Engineer: The target is rubrerythrin from Mahella.

Target sequence: MELDQINELEALRIAVEIEENGYEFYTKAIEMVSDIEVKALFQRLAREEKAHAARFQAIYDKYLADNPAGSDEYIYDPEVSSYLKAISMSAVFPPVGEIDDVVEQVADIYDVLDLALQVEKDSILYYSELAAHAKNPAAKSAFSALISEERKHVIDIQRLLDLLDTDSI

Starting minibinder: SSKEIRRFLRAFRIRWRTPRYGEKFSIPLRARFSFLAAESSDPELRRMLEKMAARLSSPEGAEELKRFLDELFATGGTVEEFIAFLR

Predicted starting complex, target first:
């Protein structure tokens, strides 16, 4: 992975987009399920994704205020932006404008949970790569904290998948 | 197990078919498969993920994998076809 093609300000901006896309995904996923335990999980995950987006936004805003030149975030660098966006958008939650396309392919509750599980694991990979390379201490701490949170999401989703499989006699 | 492979393929198919720039072989797909293999407790799924990651070590292997996945998901291919290709 060529992480030297990005800067931390761009990584923070993309992290906000990932978490906002996660909020939209789980908000839509609530509408697609009737199981009360799965719906409650998705409601909690939506709230947590929104909180994560707000957390990254605050770090982004402080980083920009501390570095008023802000040059990298306001200067379009298509190679860096495209590389990081390609990693984040294809590895994690679908973009907001494409959620309906994803919903059309979902046939049942297992599709939604399997997709959620896979995208949560992808976010762990993404934040693990960023935490390993981050130089700003607040950014590094935030990426590391999110790894722990996303692992809890994986555990919770996996538990519901296992319960549903056991209950299908 | 074929259940765990089916779970992976179900989600991966949806993502593979989602229209986005570069999405089918976006970087770092090799790293993603290696990571998912390390996270998997199912030995059969782990092996399949490792083989996909290994295919992505070369441009030729990556192109073969891409063509196979395009066809598999376009024709509604089976877990057995997926396993046979990676054998």
């Amino acid at each position: 992975m060529e992480l030297d093609q990005i800067n931390e300000l761009e990584a923070l901006r993309i992290a906000v987009e990932i978490e906002e896309n996660g909020y939209e995904f789980y908000t839509k996923a609530i509408e697609m399920v009737s199981d009360i335990e799965v719906k409650a999980l998705f409601q909690r995950l939506a709230r947590e994704e929104k909180a994560h987006a707000a957390r990254f936004q605050a770090i982004y805003d402080k980083y920009l205020a501390d570095n008023p030149a802000g040059s990298d975030e306001y200067i379009y660098d298509p190679e860096v932006s495209s590389y990081l966006k390609a990693i984040s958008m294809s590895a994690v939650f679908p973009p907001v404008g494409e959620i309906d396309d994803v919903v059309e392919q979902v046939a049942d509750i297992y599709d939604v949970l399997d997709l959620a599980l896979q995208v949560e694991k992808d976010s762990i990979l993404y934040y693990s790569e960023l935490a390993a390379h981050a130089k700003n201490p607040a950014a590094k701490s935030a990426f590391s904290a999110l790894i722990s949170e996303e692992r809890k999401h994986v555990i919770d989703i996996q538990r519901l998948l296992d319960l549903l499989d056991t209950d299908s006699i | 197990s074929s259940k765990e492979i089916r779970r992976f393929l179900r989600a991966f198919r949806i993502r593979w078919r989602t229209p986005r720039y570069g999405e089918k072989f976006s970087i770092p797909l090799r790293a993603r498969f290696s990571f998912l293999a390390a996270e998997s407790s199912d030995p059969e799924l782990r092996r399949m993920l490792e083989k996909m990651a290994a295919r992505l070590s070369s441009p030729e292997g990556a192109e073969e994998l891409k063509r196979f996945l395009d066809e598999l998901f376009a024709t509604g291919g089976t877990v057995e076809e997926f396993i046979a290709f990676l054998r």

Analyst: Every structure here, and every gain, loss or tie, is computed rather than measured.

Engineer: How does the binder fare with Arg10→Gln/Phe35→Leu?

Analyst: It underperforms the starting design by far in silico, with no reliable placement on the target. In the first helix, Arg10 forms salt bridges with target Asp111 and Asp114; in the second, Phe35 rests on target Ile124 and Leu125. Losing charge and hydrophobic surface could both matter.

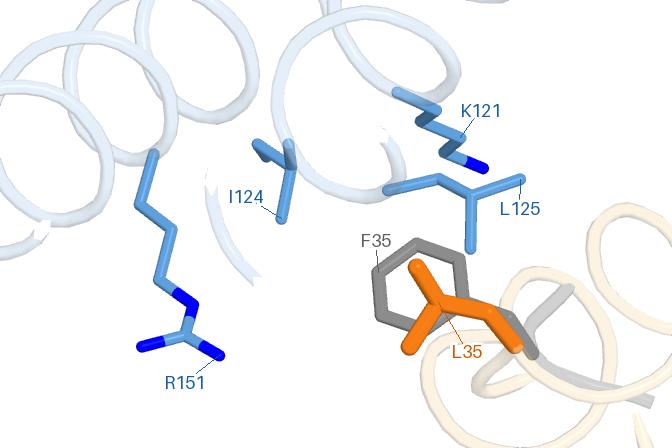
Phe35→Leu near target Ile124 and Leu125, with the old side chain gray, the new one orange and target residues blue. Dashes in these pictures mark polar contacts in a single prediction; a bond that most other predictions lack is treated as absent in the text.

Engineer: What about Arg17→Leu/Glu39→Leu?

Analyst: That underperforms the incumbent, still the starting design. Leu17 lies against target Gln105 but cannot hydrogen-bond as arginine does, and Leu39 gives up the salt bridge to target Arg151. Greasy side chains probably suit these polar partners poorly.

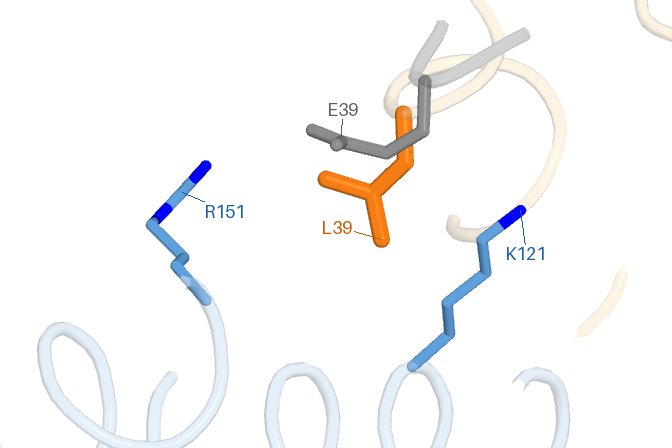
Glu39→Leu beside target Lys121 and Arg151.

Engineer: And Pro19→Asp/Phe35→Arg?

Analyst: This candidate underperforms in silico. In the binder's loop, Pro19 touches target Asp101, whereas Asp19 brings a negative charge near target Glu98, which may repel it. Arg35 gains a salt bridge to target Glu129 but leaves Ile124.

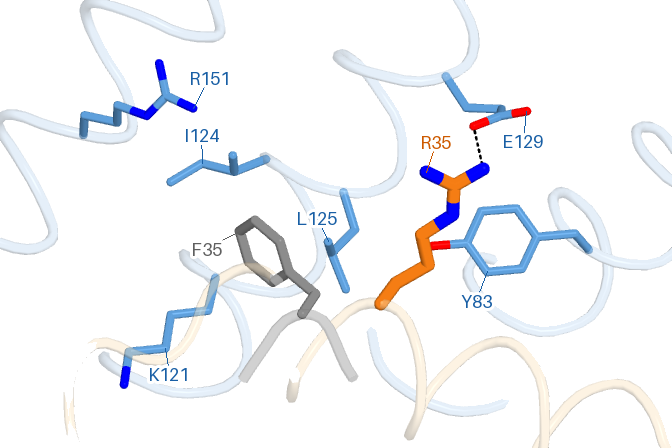
Phe35→Arg among target Tyr83, Ile124, Leu125 and Glu129.

Engineer: What does Arg7→Tyr/Ser26→Trp do?

Analyst: It roughly ties the incumbent. Tyr7 still leans on target Asp114, though the salt bridges to Asp162 and Asp165 disappear, suggesting they are dispensable here. Neither residue at binder position 26 keeps steady contact with the target.

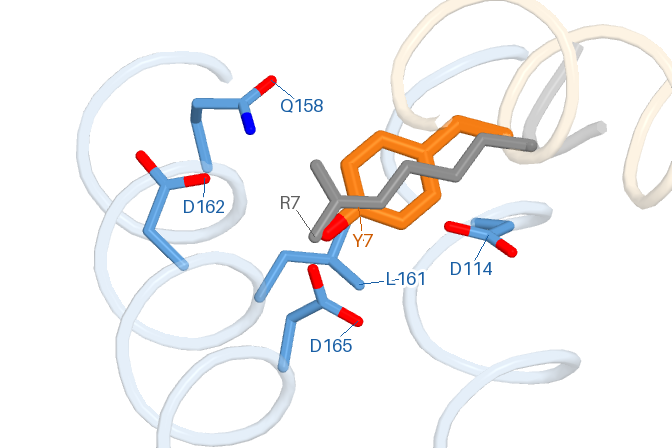
Arg7→Tyr near target Asp114, Asp162 and Asp165.

Engineer: How about Arg32→Lys/Phe35→Lys?

Analyst: It underperforms heavily, and the prediction settles on no dependable arrangement. The incumbent's Arg32 pairs with target Asp122. Lysine keeps that positive charge, but at position 35 it replaces a ring with a charge beside target Ile124 and Leu125. Either mutation could be responsible.

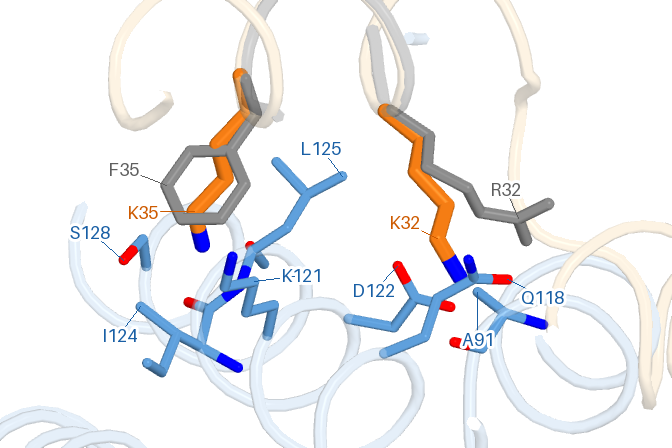
Arg32→Lys/Phe35→Lys laid onto the earlier pose, near target Asp122, Ile124 and Leu125.

Engineer: What happens with Ala11→Gly/Arg17→Gln?

Analyst: Performance in silico is about level. Ala11 nestles against target Asp114, Leu115 and Gln118, which glycine only grazes, and Gln17 hardly reaches target Gln105. Binder Arg13 picks up a hydrogen bond to the Gln105 backbone, perhaps compensating.

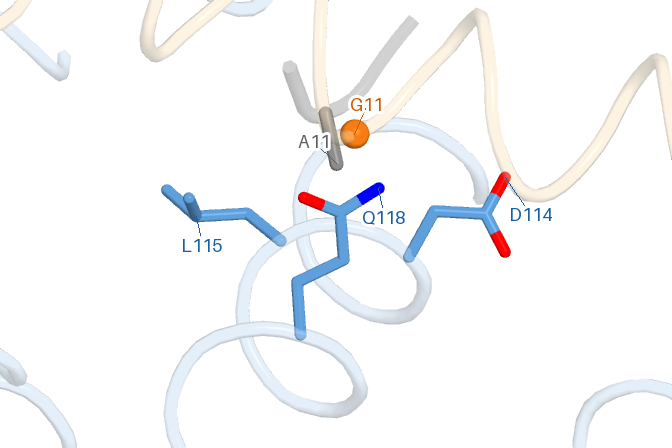
Ala11→Gly facing target Asp114, Leu115 and Gln118.

Engineer: And Arg15→Lys/Arg32→Leu?

Analyst: The pair underperforms. Both arginines form salt bridges with target Asp122, and neither replacement does. The binder shifts, with Lys15 hydrogen-bonding to the backbone of target Ser90 and Ala91, and Leu32 touching Ala91. Binder Glu39 also loses target Arg151. Leaving Asp122 without these partners may unsettle the interface.

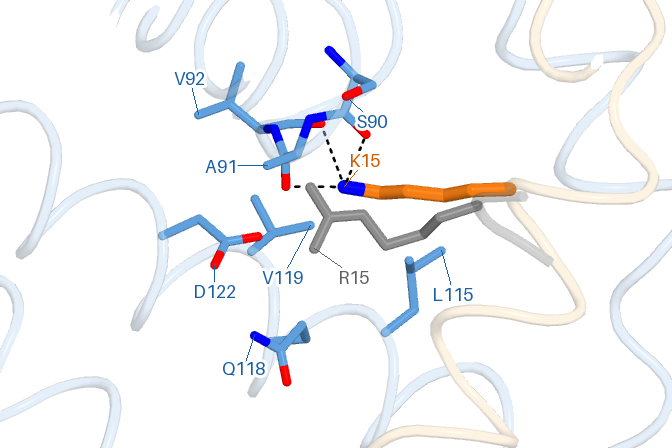
Arg15→Lys among target Ser90, Ala91, Leu115 and Asp122.

Engineer: What comes of Arg13→Pro/Glu39→Leu?

Analyst: It underperforms by a wide margin, with no trustworthy docking. Arg13 only brushes target Gln105, but proline lacks the backbone NH that a helix needs and may distort the first helix. Leu39 again removes the charge that pairs with target Arg151.

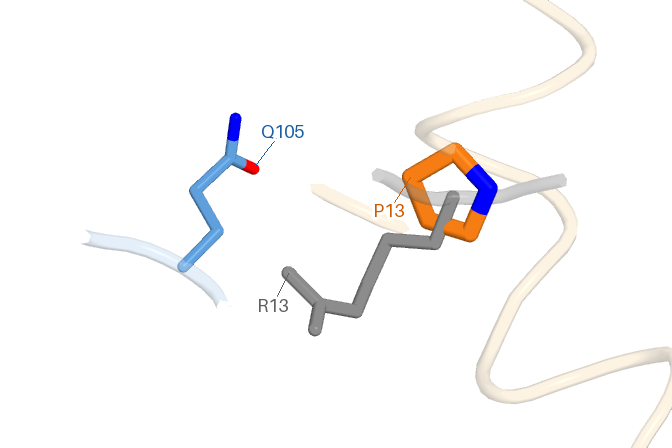
Arg13→Pro laid onto the earlier pose, near target Gln105.

Engineer: Suppose Arg17→Leu/Phe35→Arg are combined?

Analyst: Together they underperform severely, leaving the binder's placement uncertain. The mutations remove a hydrogen-bond donor for target Gln105 and the ring against target Ile124 and Leu125. Disturbing both helices at once may be too much.

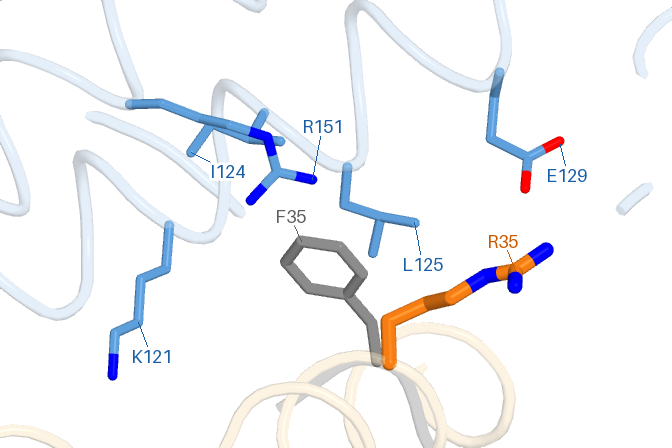
Phe35→Arg laid onto the earlier pose, near target Ile124, Leu125 and Glu129.

Engineer: How does Phe8→Tyr/Leu36→Gln compare?

Analyst: It outperforms in silico and becomes the incumbent. Tyr8 keeps phenylalanine's packing and backbone hydrogen bond with target Gln118. Gln36 lies along target Lys121, as leucine does, and adds a hydrogen bond to Asp122. An amide plausibly suits that charged patch better, though the two mutations are not tested apart.

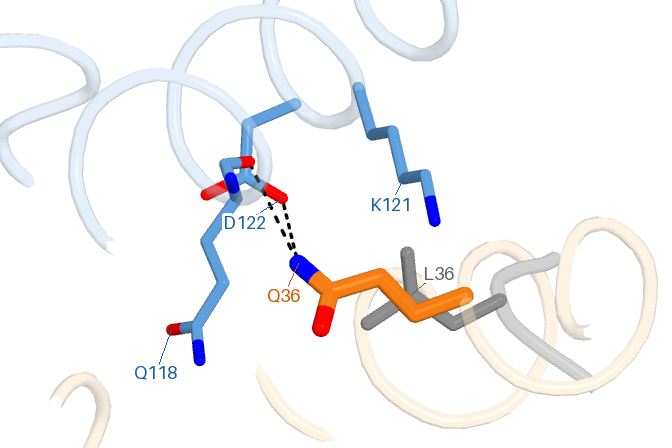
Leu36→Gln beside target Gln118, Lys121 and Asp122.

Engineer: From there, what about Arg20→Lys/Phe35→Gln?

Analyst: It comes out about even, so the incumbent stays. Lys20 rests on target Glu98, which Arg20 only skims. Gln35 keeps target Leu125 but loses Lys121 and Ile124. The binder shifts, and its Arg7 gains target Leu161 and Asp162. The ring at position 35 therefore seems replaceable in some settings.

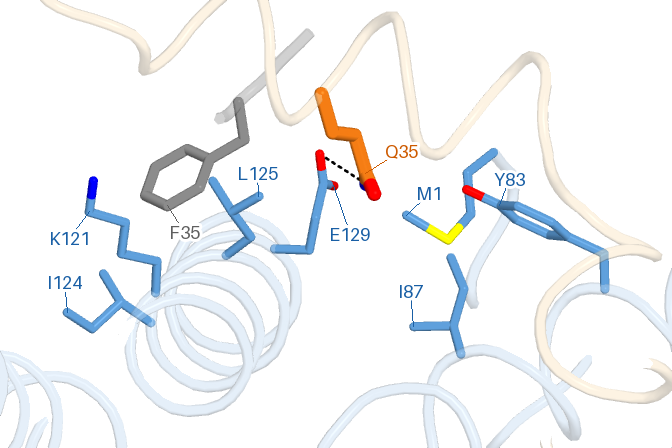
Phe35→Gln near target Lys121, Ile124 and Leu125.

Engineer: And Arg7→Ala/Tyr21→Pro?

Analyst: This one greatly underperforms. Alanine loses the salt bridges to target Asp114 and Asp165 and scarcely meets Asp114 at all. Since tyrosine is tolerated at position 7, bulk may count more than charge. Neither Tyr21 nor Pro21 holds a steady target contact, but proline could reshape the binder's loop.

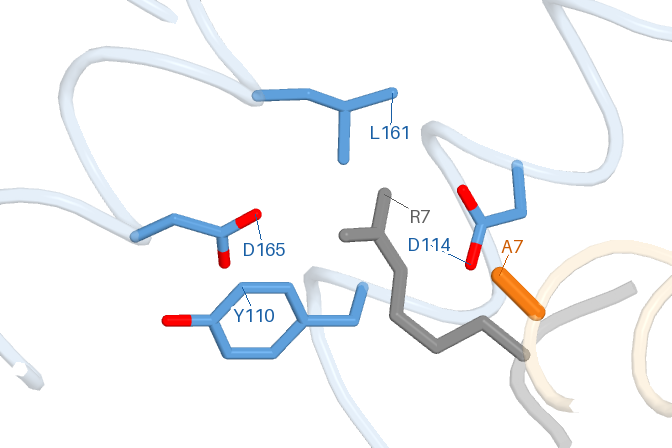
Arg7→Ala near target Tyr110, Asp114 and Asp165.

Engineer: What does Arg13→Glu/Arg15→Leu give?

Analyst: It outperforms the incumbent and replaces it. Position 13 stays marginal to target Gln105. Leu15 trades arginine's salt bridge with target Asp122 and hydrogen bond to the Val92 backbone for hydrophobic contact with Leu115 and Val119. Binder Arg10 gains a hydrogen bond to the Gln105 backbone. The contacts don't reveal which mutation helps.

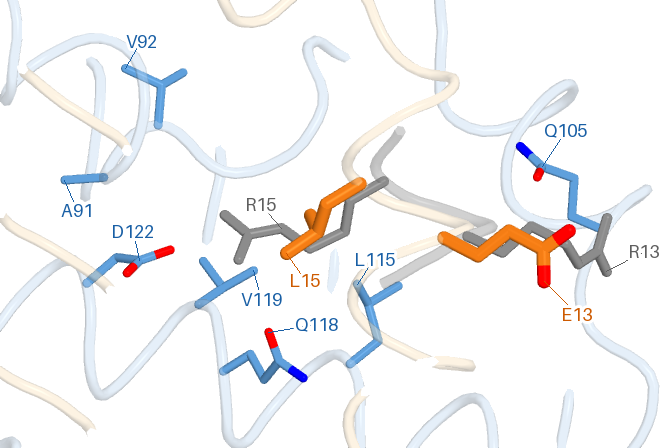
Arg13→Glu/Arg15→Leu near target Gln105, Leu115, Val119 and Asp122.

Engineer: How about Ile27→Met/Pro28→Val?

Analyst: The candidate underperforms in silico. In the second helix, Met27 keeps target Tyr83 but loses Ala86, while Val28 keeps Ala86 and adds Ile87. Elsewhere, binder Lys24 loses its salt bridge to target Asp4. Such modest changes don't clearly explain the drop.

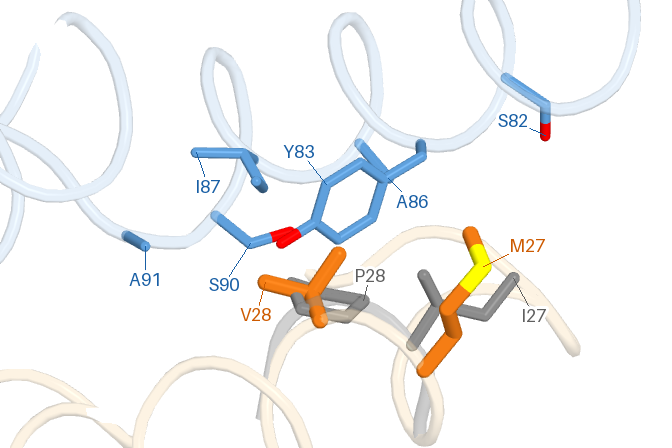
Ile27→Met/Pro28→Val against target Tyr83, Ala86 and Ile87.

Engineer: What is the effect of Ala11→Asn/Lys24→Arg?

Analyst: It underperforms sharply. Asn11 hydrogen-bonds to the backbone of target Asp114, but the binder moves and its Tyr8 stops packing on target Gln118. Arg24 lacks lysine's links to target Asp4 and Ser82. With glycine tolerated at position 11, asparagine may be too large, although Arg24 could share the blame.

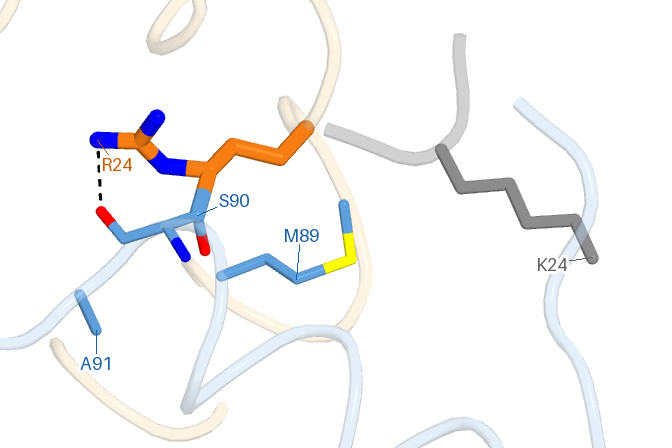
Lys24→Arg near target Met89, Ser90 and Ala91, with the old binder laid onto the new pose.

Engineer: And Leu15→Arg/Arg32→Ser?

Analyst: That outperforms in silico and takes over as incumbent. The restored Arg15 keeps leucine's contacts with target Leu115 and Val119, while adding a salt bridge to Asp122 and hydrogen bonds to Gln118 and the Ser90 backbone. Ser32 gives up arginine's salt bridge to Asp122 and hydrogen bond to Gln118, but hydrogen-bonds to Asp122. Perhaps this site prefers one arginine with smaller polar neighbours.

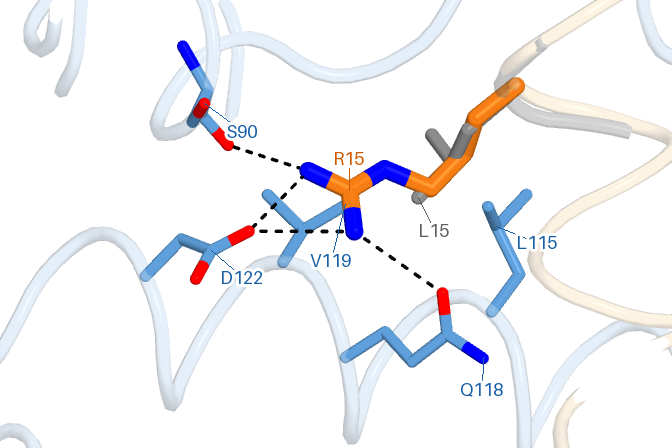
Leu15→Arg among target Ser90, Leu115, Gln118, Val119 and Asp122.

Engineer: Which design is best overall?

Analyst: That last candidate, which carries Phe8→Tyr/Arg13→Glu/Arg32→Ser/Leu36→Gln. It far outperforms the start in silico, and its predicted interface is confident.

Final sequence: SSKEIRRYLRAFEIRWRTPRYGEKFSIPLRASFSFQAAESSDPELRRMLEKMAARLSSPEGAEELKRFLDELFATGGTVEEFIAFLR

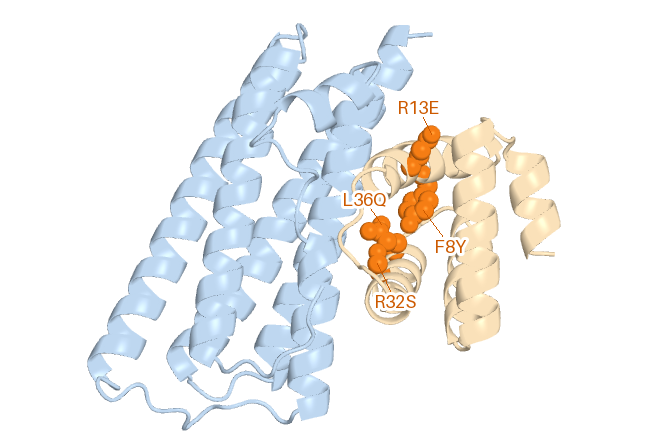
The whole final complex, with the target pale blue, the binder pale orange and side chains that differ from the start as orange spheres.

Engineer: What does this target want from a binder?

Analyst: The predictions favor two helices meeting the target around Gln118 and Asp122, though paired mutations make each preference an inference. On the first helix, they favor a large residue at position 7 over target Asp114, an aromatic at 8 against Gln118, arginine at 10 for Asp111, and something small at 11. Position 15 does well with a side chain covering target Leu115 and Val119, either leucine or an arginine that also reaches Asp122.

On the second helix, they favor Ile27 and Pro28 against target Tyr83 and Ala86, neutral hydrogen bonders at 32 and 36 for Asp122, and glutamate at 39 for Arg151. Phenylalanine at 35 covers target Ile124 and Leu125, although glutamine can be tolerated.

They argue against proline at 13 or 21, extra bulk at 11, an acid at 19 near target Glu98, positive charge at 35, and leucine in place of the polar residues at 17 and 39.